Nanobody design against a DUF7770 domain-containing protein

The binder covers a patch of beta strands and neighbouring loops on a DUF7770 domain-containing protein from Eurotiomycetidae, a surface that mixes charged and nonpolar side chains. All structures and binding effects described here are computed, not measured.

The target sequence, which may be a single domain of the protein: MSFNPVHFVPASEKASMLALPVRSILAVGHRQKADTNHWCLYLSTPQNTSVRIDCQPSYSVPSTVLPGGSKANVVISRLNCPVSMEAEKSFDLAVKPNLTAADVYNTIIEHNRHKYEFDSEGVGCRCWTSGQLDFLLQQQILTNASEVAAVKEGILKLWPAGTPLALDQGAYYQ

The starting binder, a 113-residue nanobody (VHH): DVQLVESGGGLVQPGGSLRLSCAASESIFRSGIMAWYRQGPGEQRELVAVILDSGRAFYADSVKGRFTISRDNAKNMVYLLMSNLRPEDTAVYYCNRYNREPWGQGTQVTVSS

Predicted starting complex, target first:
């Protein structure tokens, strides 16, 4: 039995989403009720729109590595805005020329970066996001290492206050 | 620390220009995302422009090419330069960090001949 962690929202727009040119990638921290931030990536697309790649706990699909955790859903959403209204901190990352959403998506899938899981408390998104930045830089999709370093430093803070926040942990499965 | 103070509004003829200013407290400004909204008589408040801490800006289609959002991080200021103003730009203008409390009192812009 195989679990497919990737979900397109709306599913009917998968092909049109993946065809979109990507002009930059935003790493964005969002306000949450607990003393933490949720981080995910926005692929900046034309006309102030975006494709959001968001790693979330499924809660219902049991983990295989982390005791009591759950496998992630990687939700890929078409948005008519550059970032969500819940955004609290953003970093703009330069990308290689002629990048499409398909290039980012296929690179993540081909390297099994979508096969991730959260711990029993449902935390791990900051770790996943930080790891994807390093990975996308290694894959030459992101082009500026100083920008990646700045985002990773920012992920270690609680926004908007800017106070230190220890990195959460997740795990990859096979 | 809850202050957002908009200024620079006024009465202007069609085709004219105005520059709005927003003074934000350091705690509001620190998160980095700032925006301008406007609300016409009897209307819902609508997004006009967004600026990220990088300086990257996004605009509503109705103002694209006519309005410019900018920021001065050293002074905790956000600006909206409005050019080629039209009667439909008449509204109270508010700055905010992405549609969130607190709101300032706003600044009235009236475009009329």

Numbering is sequential along each chain and follows no antibody scheme. At the start, I33 in the binder's CDR1 rests on target A87. In CDR2, L52 lies against target L26 and F58 against target N48 and P82, while D53 and R56 form salt bridges with target K89 and D92, respectively. CDR3 residues R97 to R100 meet target R31 and the stretch from V83 to E88. Each mutant is made from the running best, initially this design, and compared with it.

1. The first mutant swaps I to E at position 33, L to Q at position 52 and Y to F at position 59, and is a far poorer predicted binder. It cannot be placed reliably on the target, so its contacts are unknown. Polar groups may be ill suited to target A87 and L26, where binder I33 and L52 make nonpolar contacts. Binder Y59 bonds to target N48 through its backbone, which phenylalanine also has, but the effects cannot be separated.

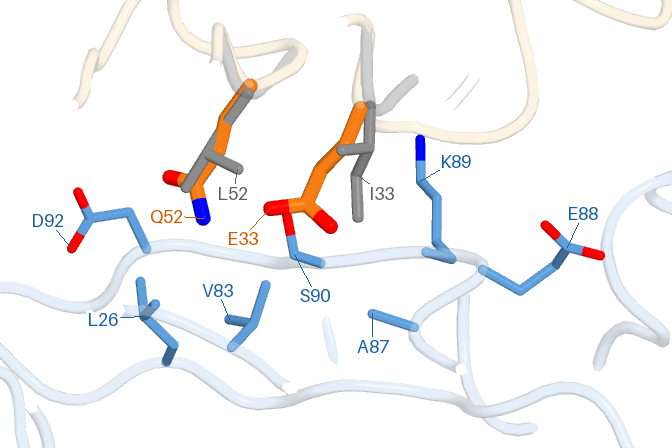
I to E at position 33 and L to Q at position 52, overlaid on the earlier pose near target L26 and A87, with old side chains gray, new ones orange and target residues blue. Here and below, any dashes link polar atoms that lie close in one sampled model; only those that persist from model to model count as bonds in the text.

2. With S to N at position 31, the predicted effect is neutral. The serine only grazes target E88, K89 and P160, whereas the asparagine rests on target W159. Binder R97 also ceases to sit close to the like-charged target R31. These changes bring no clear net gain, and the starting design remains the running best.

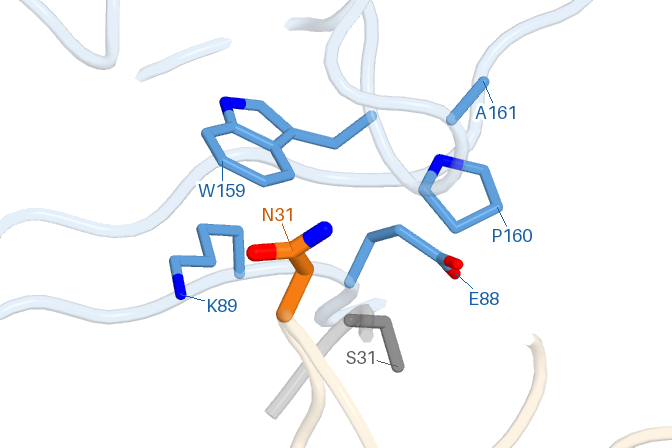
S to N at position 31, with target E88, K89, W159 and P160.

3. Swapping R to T at position 100 gives a better predicted binder, which becomes the running best. The arginine forms a salt bridge with target E88 and hydrogen bonds to the backbone of target M85, E86 and A87, but holds its positive charge near target R31. Threonine gives up those bonds and still lies against R31. Binder I33 gains contact with target E88, and binder Y98 gains a backbone hydrogen bond to target R31 while trading packing on V83 for A87. Binder Y59 loses its bond to target N48. Reduced repulsion and the resettling of nearby residues plausibly outweigh the losses.

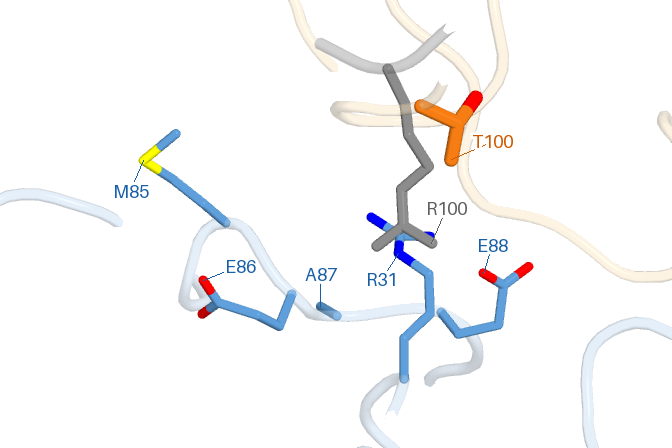
R to T at position 100, with target R31 and M85 to E88.

4. N to G at position 99 leaves predicted binding about level, and the swap is not kept. The asparagine lies on target M85 and bonds to its backbone, while its own backbone bonds to target R31. Glycine hardly reaches either. Binder I33 picks up target S90 and binder Y98 shifts its packing from target A87 to V83, which may compensate.

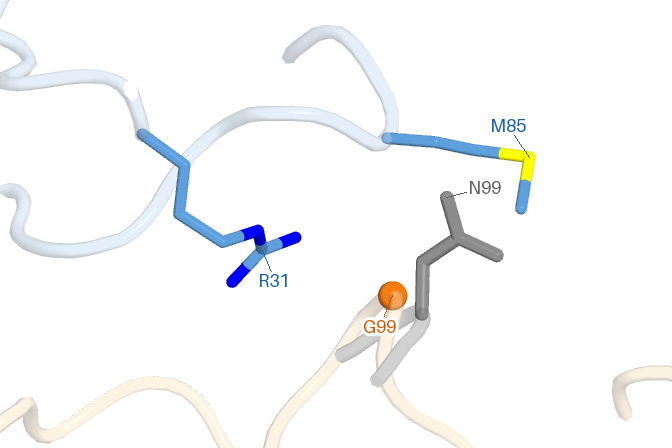
N to G at position 99, beside target R31 and M85.

5. This mutant combines G to A at position 32, D to P at position 53 and Y to L at position 98. The predicted effect is strongly negative, and no dependable pose emerges. Proline cannot reproduce the salt bridge from binder D53 to target K89, and it constrains the loop. Leucine lacks the ring and hydroxyl of binder Y98, which lies along target S84, M85 and A87 and bonds to the V83 backbone. Either loss could matter, as could reduced flexibility at position 32.

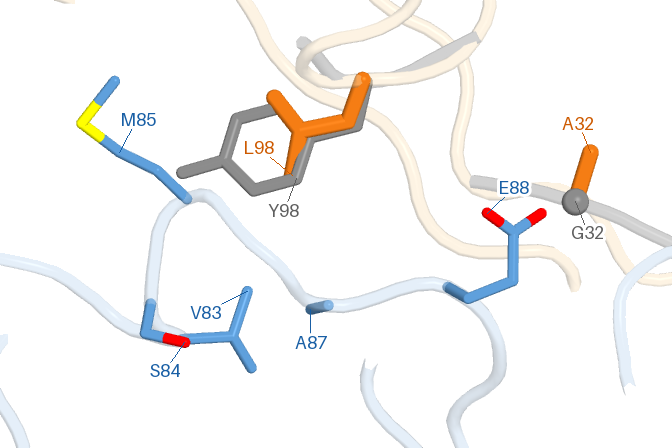
Y to L at position 98 and G to A at position 32, overlaid on the earlier pose near target V83 to M85, A87 and E88.

6. D to S at position 53, F to V at position 58 and Y to V at position 98 together make a far poorer predicted binder. Its position on the target is uncertain, so only the old contacts offer clues. Serine removes the charge facing target K89, and the valines probably cover less of target N48, P82, S84 and M85 than the aromatic rings do. No single swap can be blamed.

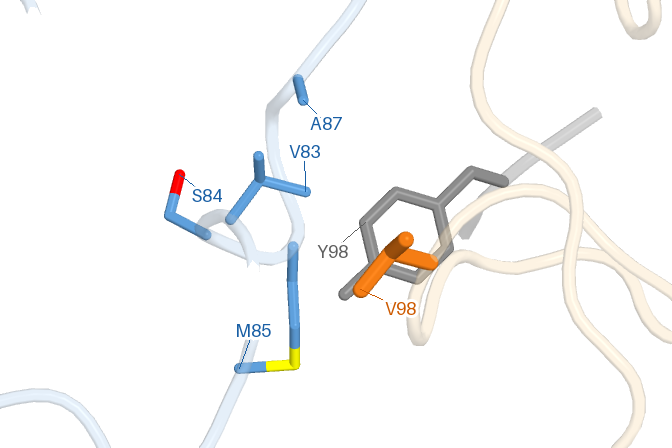
Y to V at position 98, with target V83, S84, M85 and A87.

7. For R to Y at position 30, S to Q at position 54 and R to Y at position 56, the predicted effect is again strongly negative, with no trustworthy pose. In the running best, R30 and S54 only brush the target, but R56 bonds to target S24 and S44 and pairs with D92. Losing that polar network is a plausible cause, though the other swaps may contribute.

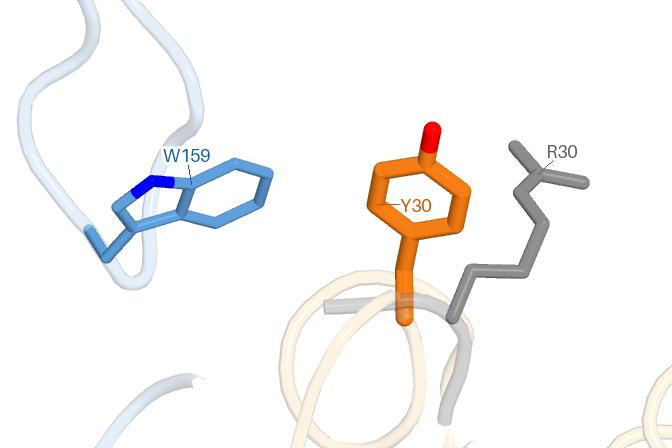
R to Y at position 30, overlaid on the earlier pose near target W159.

8. A lone swap of Y to W at position 98 yields a poorer predicted binder. Tryptophan lies against target V83, S84, M85 and A87, but bonds to the backbone of S84 instead of V83. The backbone bonds from binder positions 98 and 99 to target R31 also disappear. The larger ring seems to alter how CDR3 sits, suggesting that tyrosine's particular shape and hydroxyl suit this loop.

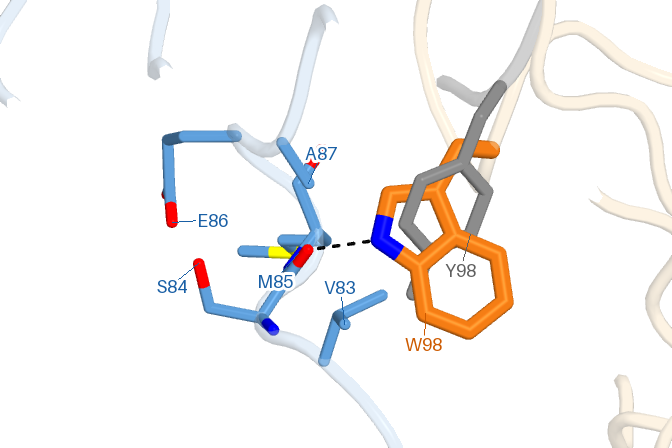
Y to W at position 98, along target V83 to A87.

9. The next mutant carries F to W at position 58, Y to D at position 59 and N to G at position 99. The predicted effect is positive, and all three swaps enter the running best. Binder W58 keeps the contacts with target N48 and P82 and extends to V83, while neither residue at position 59 has a lasting target contact. Glycine again sheds the bonds of binder N99, and binder Y98 again shifts from target A87 to V83. Since the glycine swap is neutral alone, wider nonpolar coverage by W58 is a reasonable explanation, although no mutant isolates it.

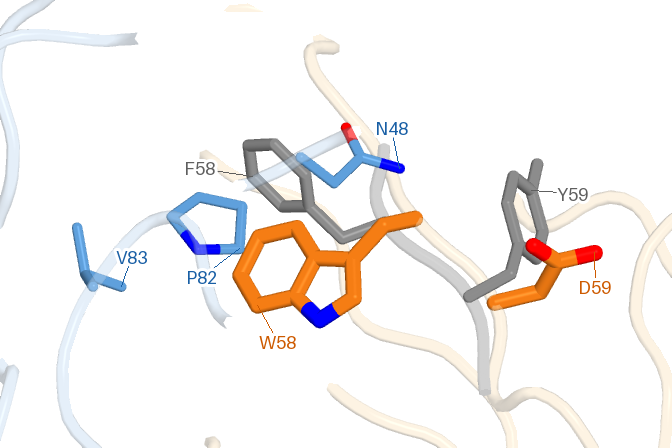
F to W at position 58 and Y to D at position 59, with target N48, P82 and V83.

10. Combining S to V at position 27, A to Y at position 57 and Y to E at position 98 produces a far poorer predicted binder. Its contacts cannot be read with confidence. Binder S27 and A57 have little or no contact beforehand, whereas Y98 lies along target V83 to M85. A carboxylate probably fits that partly nonpolar loop badly, though added bulk at position 57 or the valine could also interfere.

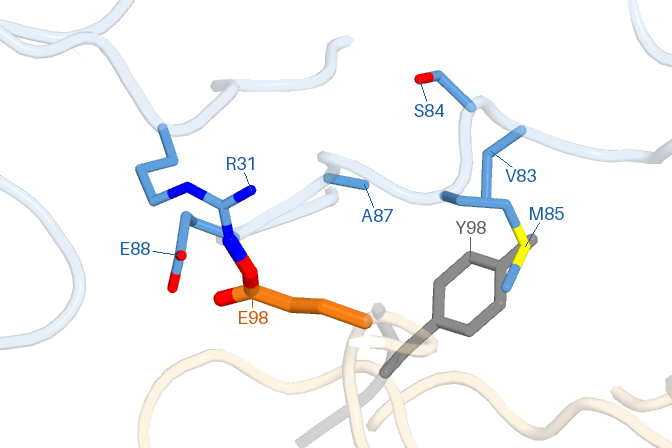
Y to E at position 98, with target R31, V83 to M85 and E88.

11. R to V at position 30 has a positive predicted effect and is carried forward. The arginine touches target A161 and bonds to its backbone, while its own backbone bonds to target K89. Valine makes no persistent contact. Elsewhere, binder I28 gains target A161, and binder D53 settles against target K89 and bonds to the S90 backbone. Binder S31 loses its hold on target E88 and P160, and binder R56 its bond to target S24. The benefit therefore seems indirect, perhaps arising from a closer fit of CDR2.

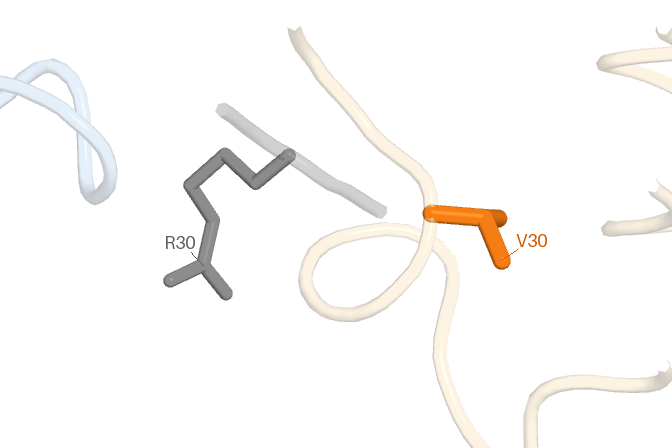
R to V at position 30, with the old binder overlaid on the new pose and no target residue near enough to draw.

12. With S to M at position 54, the mutant is a far poorer predicted binder. Serine only skims target D92, while methionine presses against it. A long nonpolar chain may shield that carboxylate from water without offering a good bonding partner, but the contacts do not fully explain so large a drop.

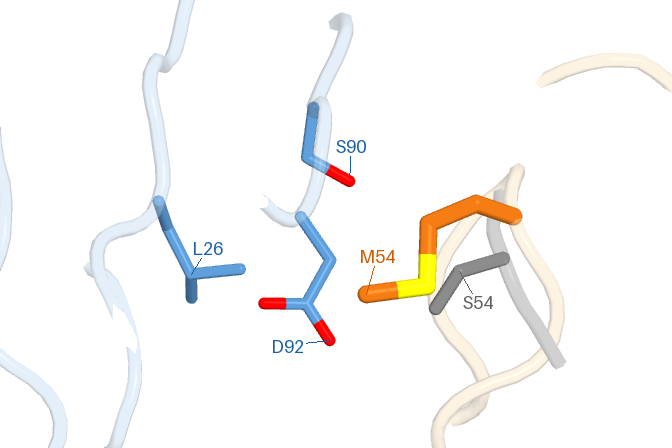
S to M at position 54, with target L26, S90 and D92.

13. The predicted effect of I to T at position 28 is negligible, so the running best stands. Isoleucine rests on target P160 and A161, and threonine keeps neither contact. That packing may be dispensable, or its loss may be offset because binder R97 no longer sits close to target R31.

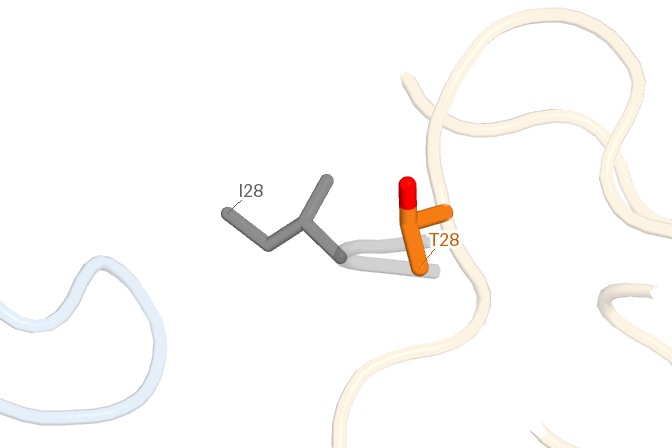
I to T at position 28, with the old binder overlaid on the new pose and no target residue within drawing range.

14. Swapping D to E at position 53 gives a comparable predicted binder, which is not kept. Glutamate retains the packing on target K89 and S90 and the hydrogen bonds to the S90 backbone and side chain, but loses the salt bridge to K89. That charge pair thus appears nonessential in this setting.

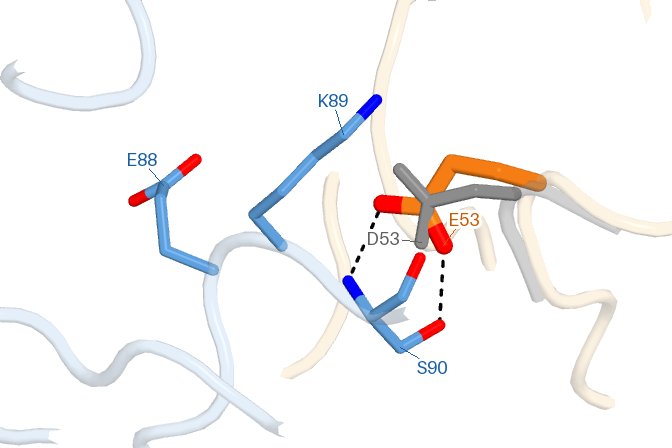
D to E at position 53, beside target E88, K89 and S90.

15. I to T at position 28, S to Q at position 31 and D to Q at position 53 make a better predicted binder and a new running best. Binder T28 and Q31 have no stable target contact. Binder Q53 lacks the salt bridge but still lies on target K89, keeps the bonds to S90 and adds one to the E88 backbone. An amide can donate as well as accept hydrogen bonds, which may suit this strand. Binder R56 gains target P82, binder L52 leaves target L26, and binder R97 and T100 lose their closeness to target R31. The threonine swap is neutral alone, and neither glutamine is tested separately.

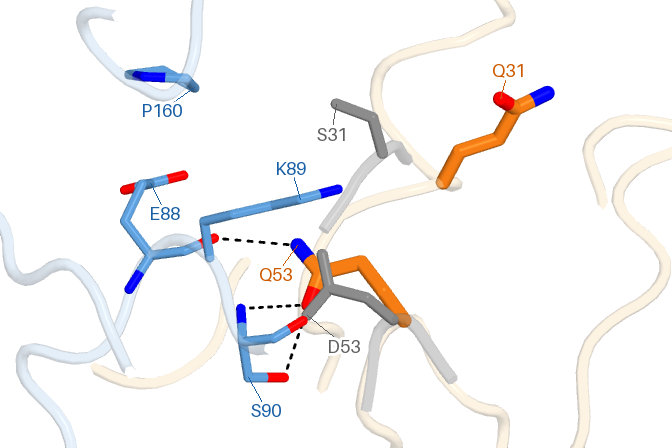
D to Q at position 53 and S to Q at position 31, with target E88 to S90 and P160.

Mutant 15 is the overall best and a far better predicted binder than the start, with a confidently modelled interface. It carries T28, V30, Q31, Q53, W58, D59, G99 and T100.

Its sequence: DVQLVESGGGLVQPGGSLRLSCAASESTFVQGIMAWYRQGPGEQRELVAVILQSGRAWDADSVKGRFTISRDNAKNMVYLLMSNLRPEDTAVYYCNRYGTEPWGQGTQVTVSS

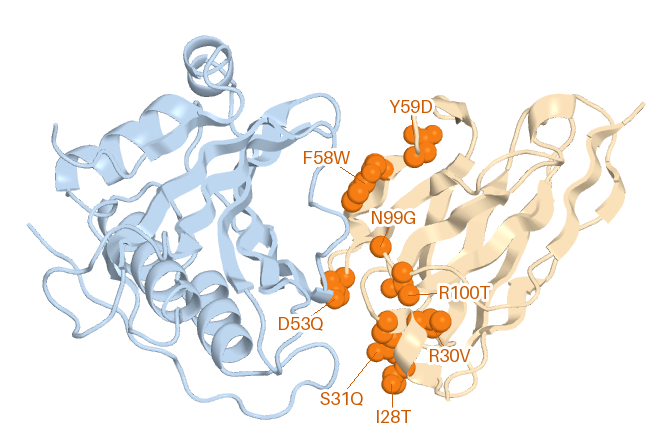
The final complex, with the target pale blue, the binder pale orange and side chains that differ from the start as orange spheres.

On this target, the predictions favor aromatic side chains against the loops and hydrogen-bonding ones along the strands. Binder Y98 covers target V83 to M85 and bonds to that loop's backbone, W58 covers target N48 and P82, and the aliphatic I33 rests on target A87 to K89. On the strands, binder Q53 bonds to target E88 and S90, the small S54 bonds to target D92, R56 reaches target S44, and R97 pairs with target E88.

The predictions also prefer valine to arginine at binder position 30, and uncharged threonine to arginine at position 100, near target R31. Binder positions 28, 31 and 99 tolerate the swaps tried. The clearest things to avoid are methionine at position 54 and replacement of Y98: every mutant lacking that tyrosine is a poorer predicted binder, although only tryptophan is tested alone. Polar swaps at positions 33 and 52, valine at position 58 and loss of R56 also look unfavorable, but that evidence comes only from combined swaps.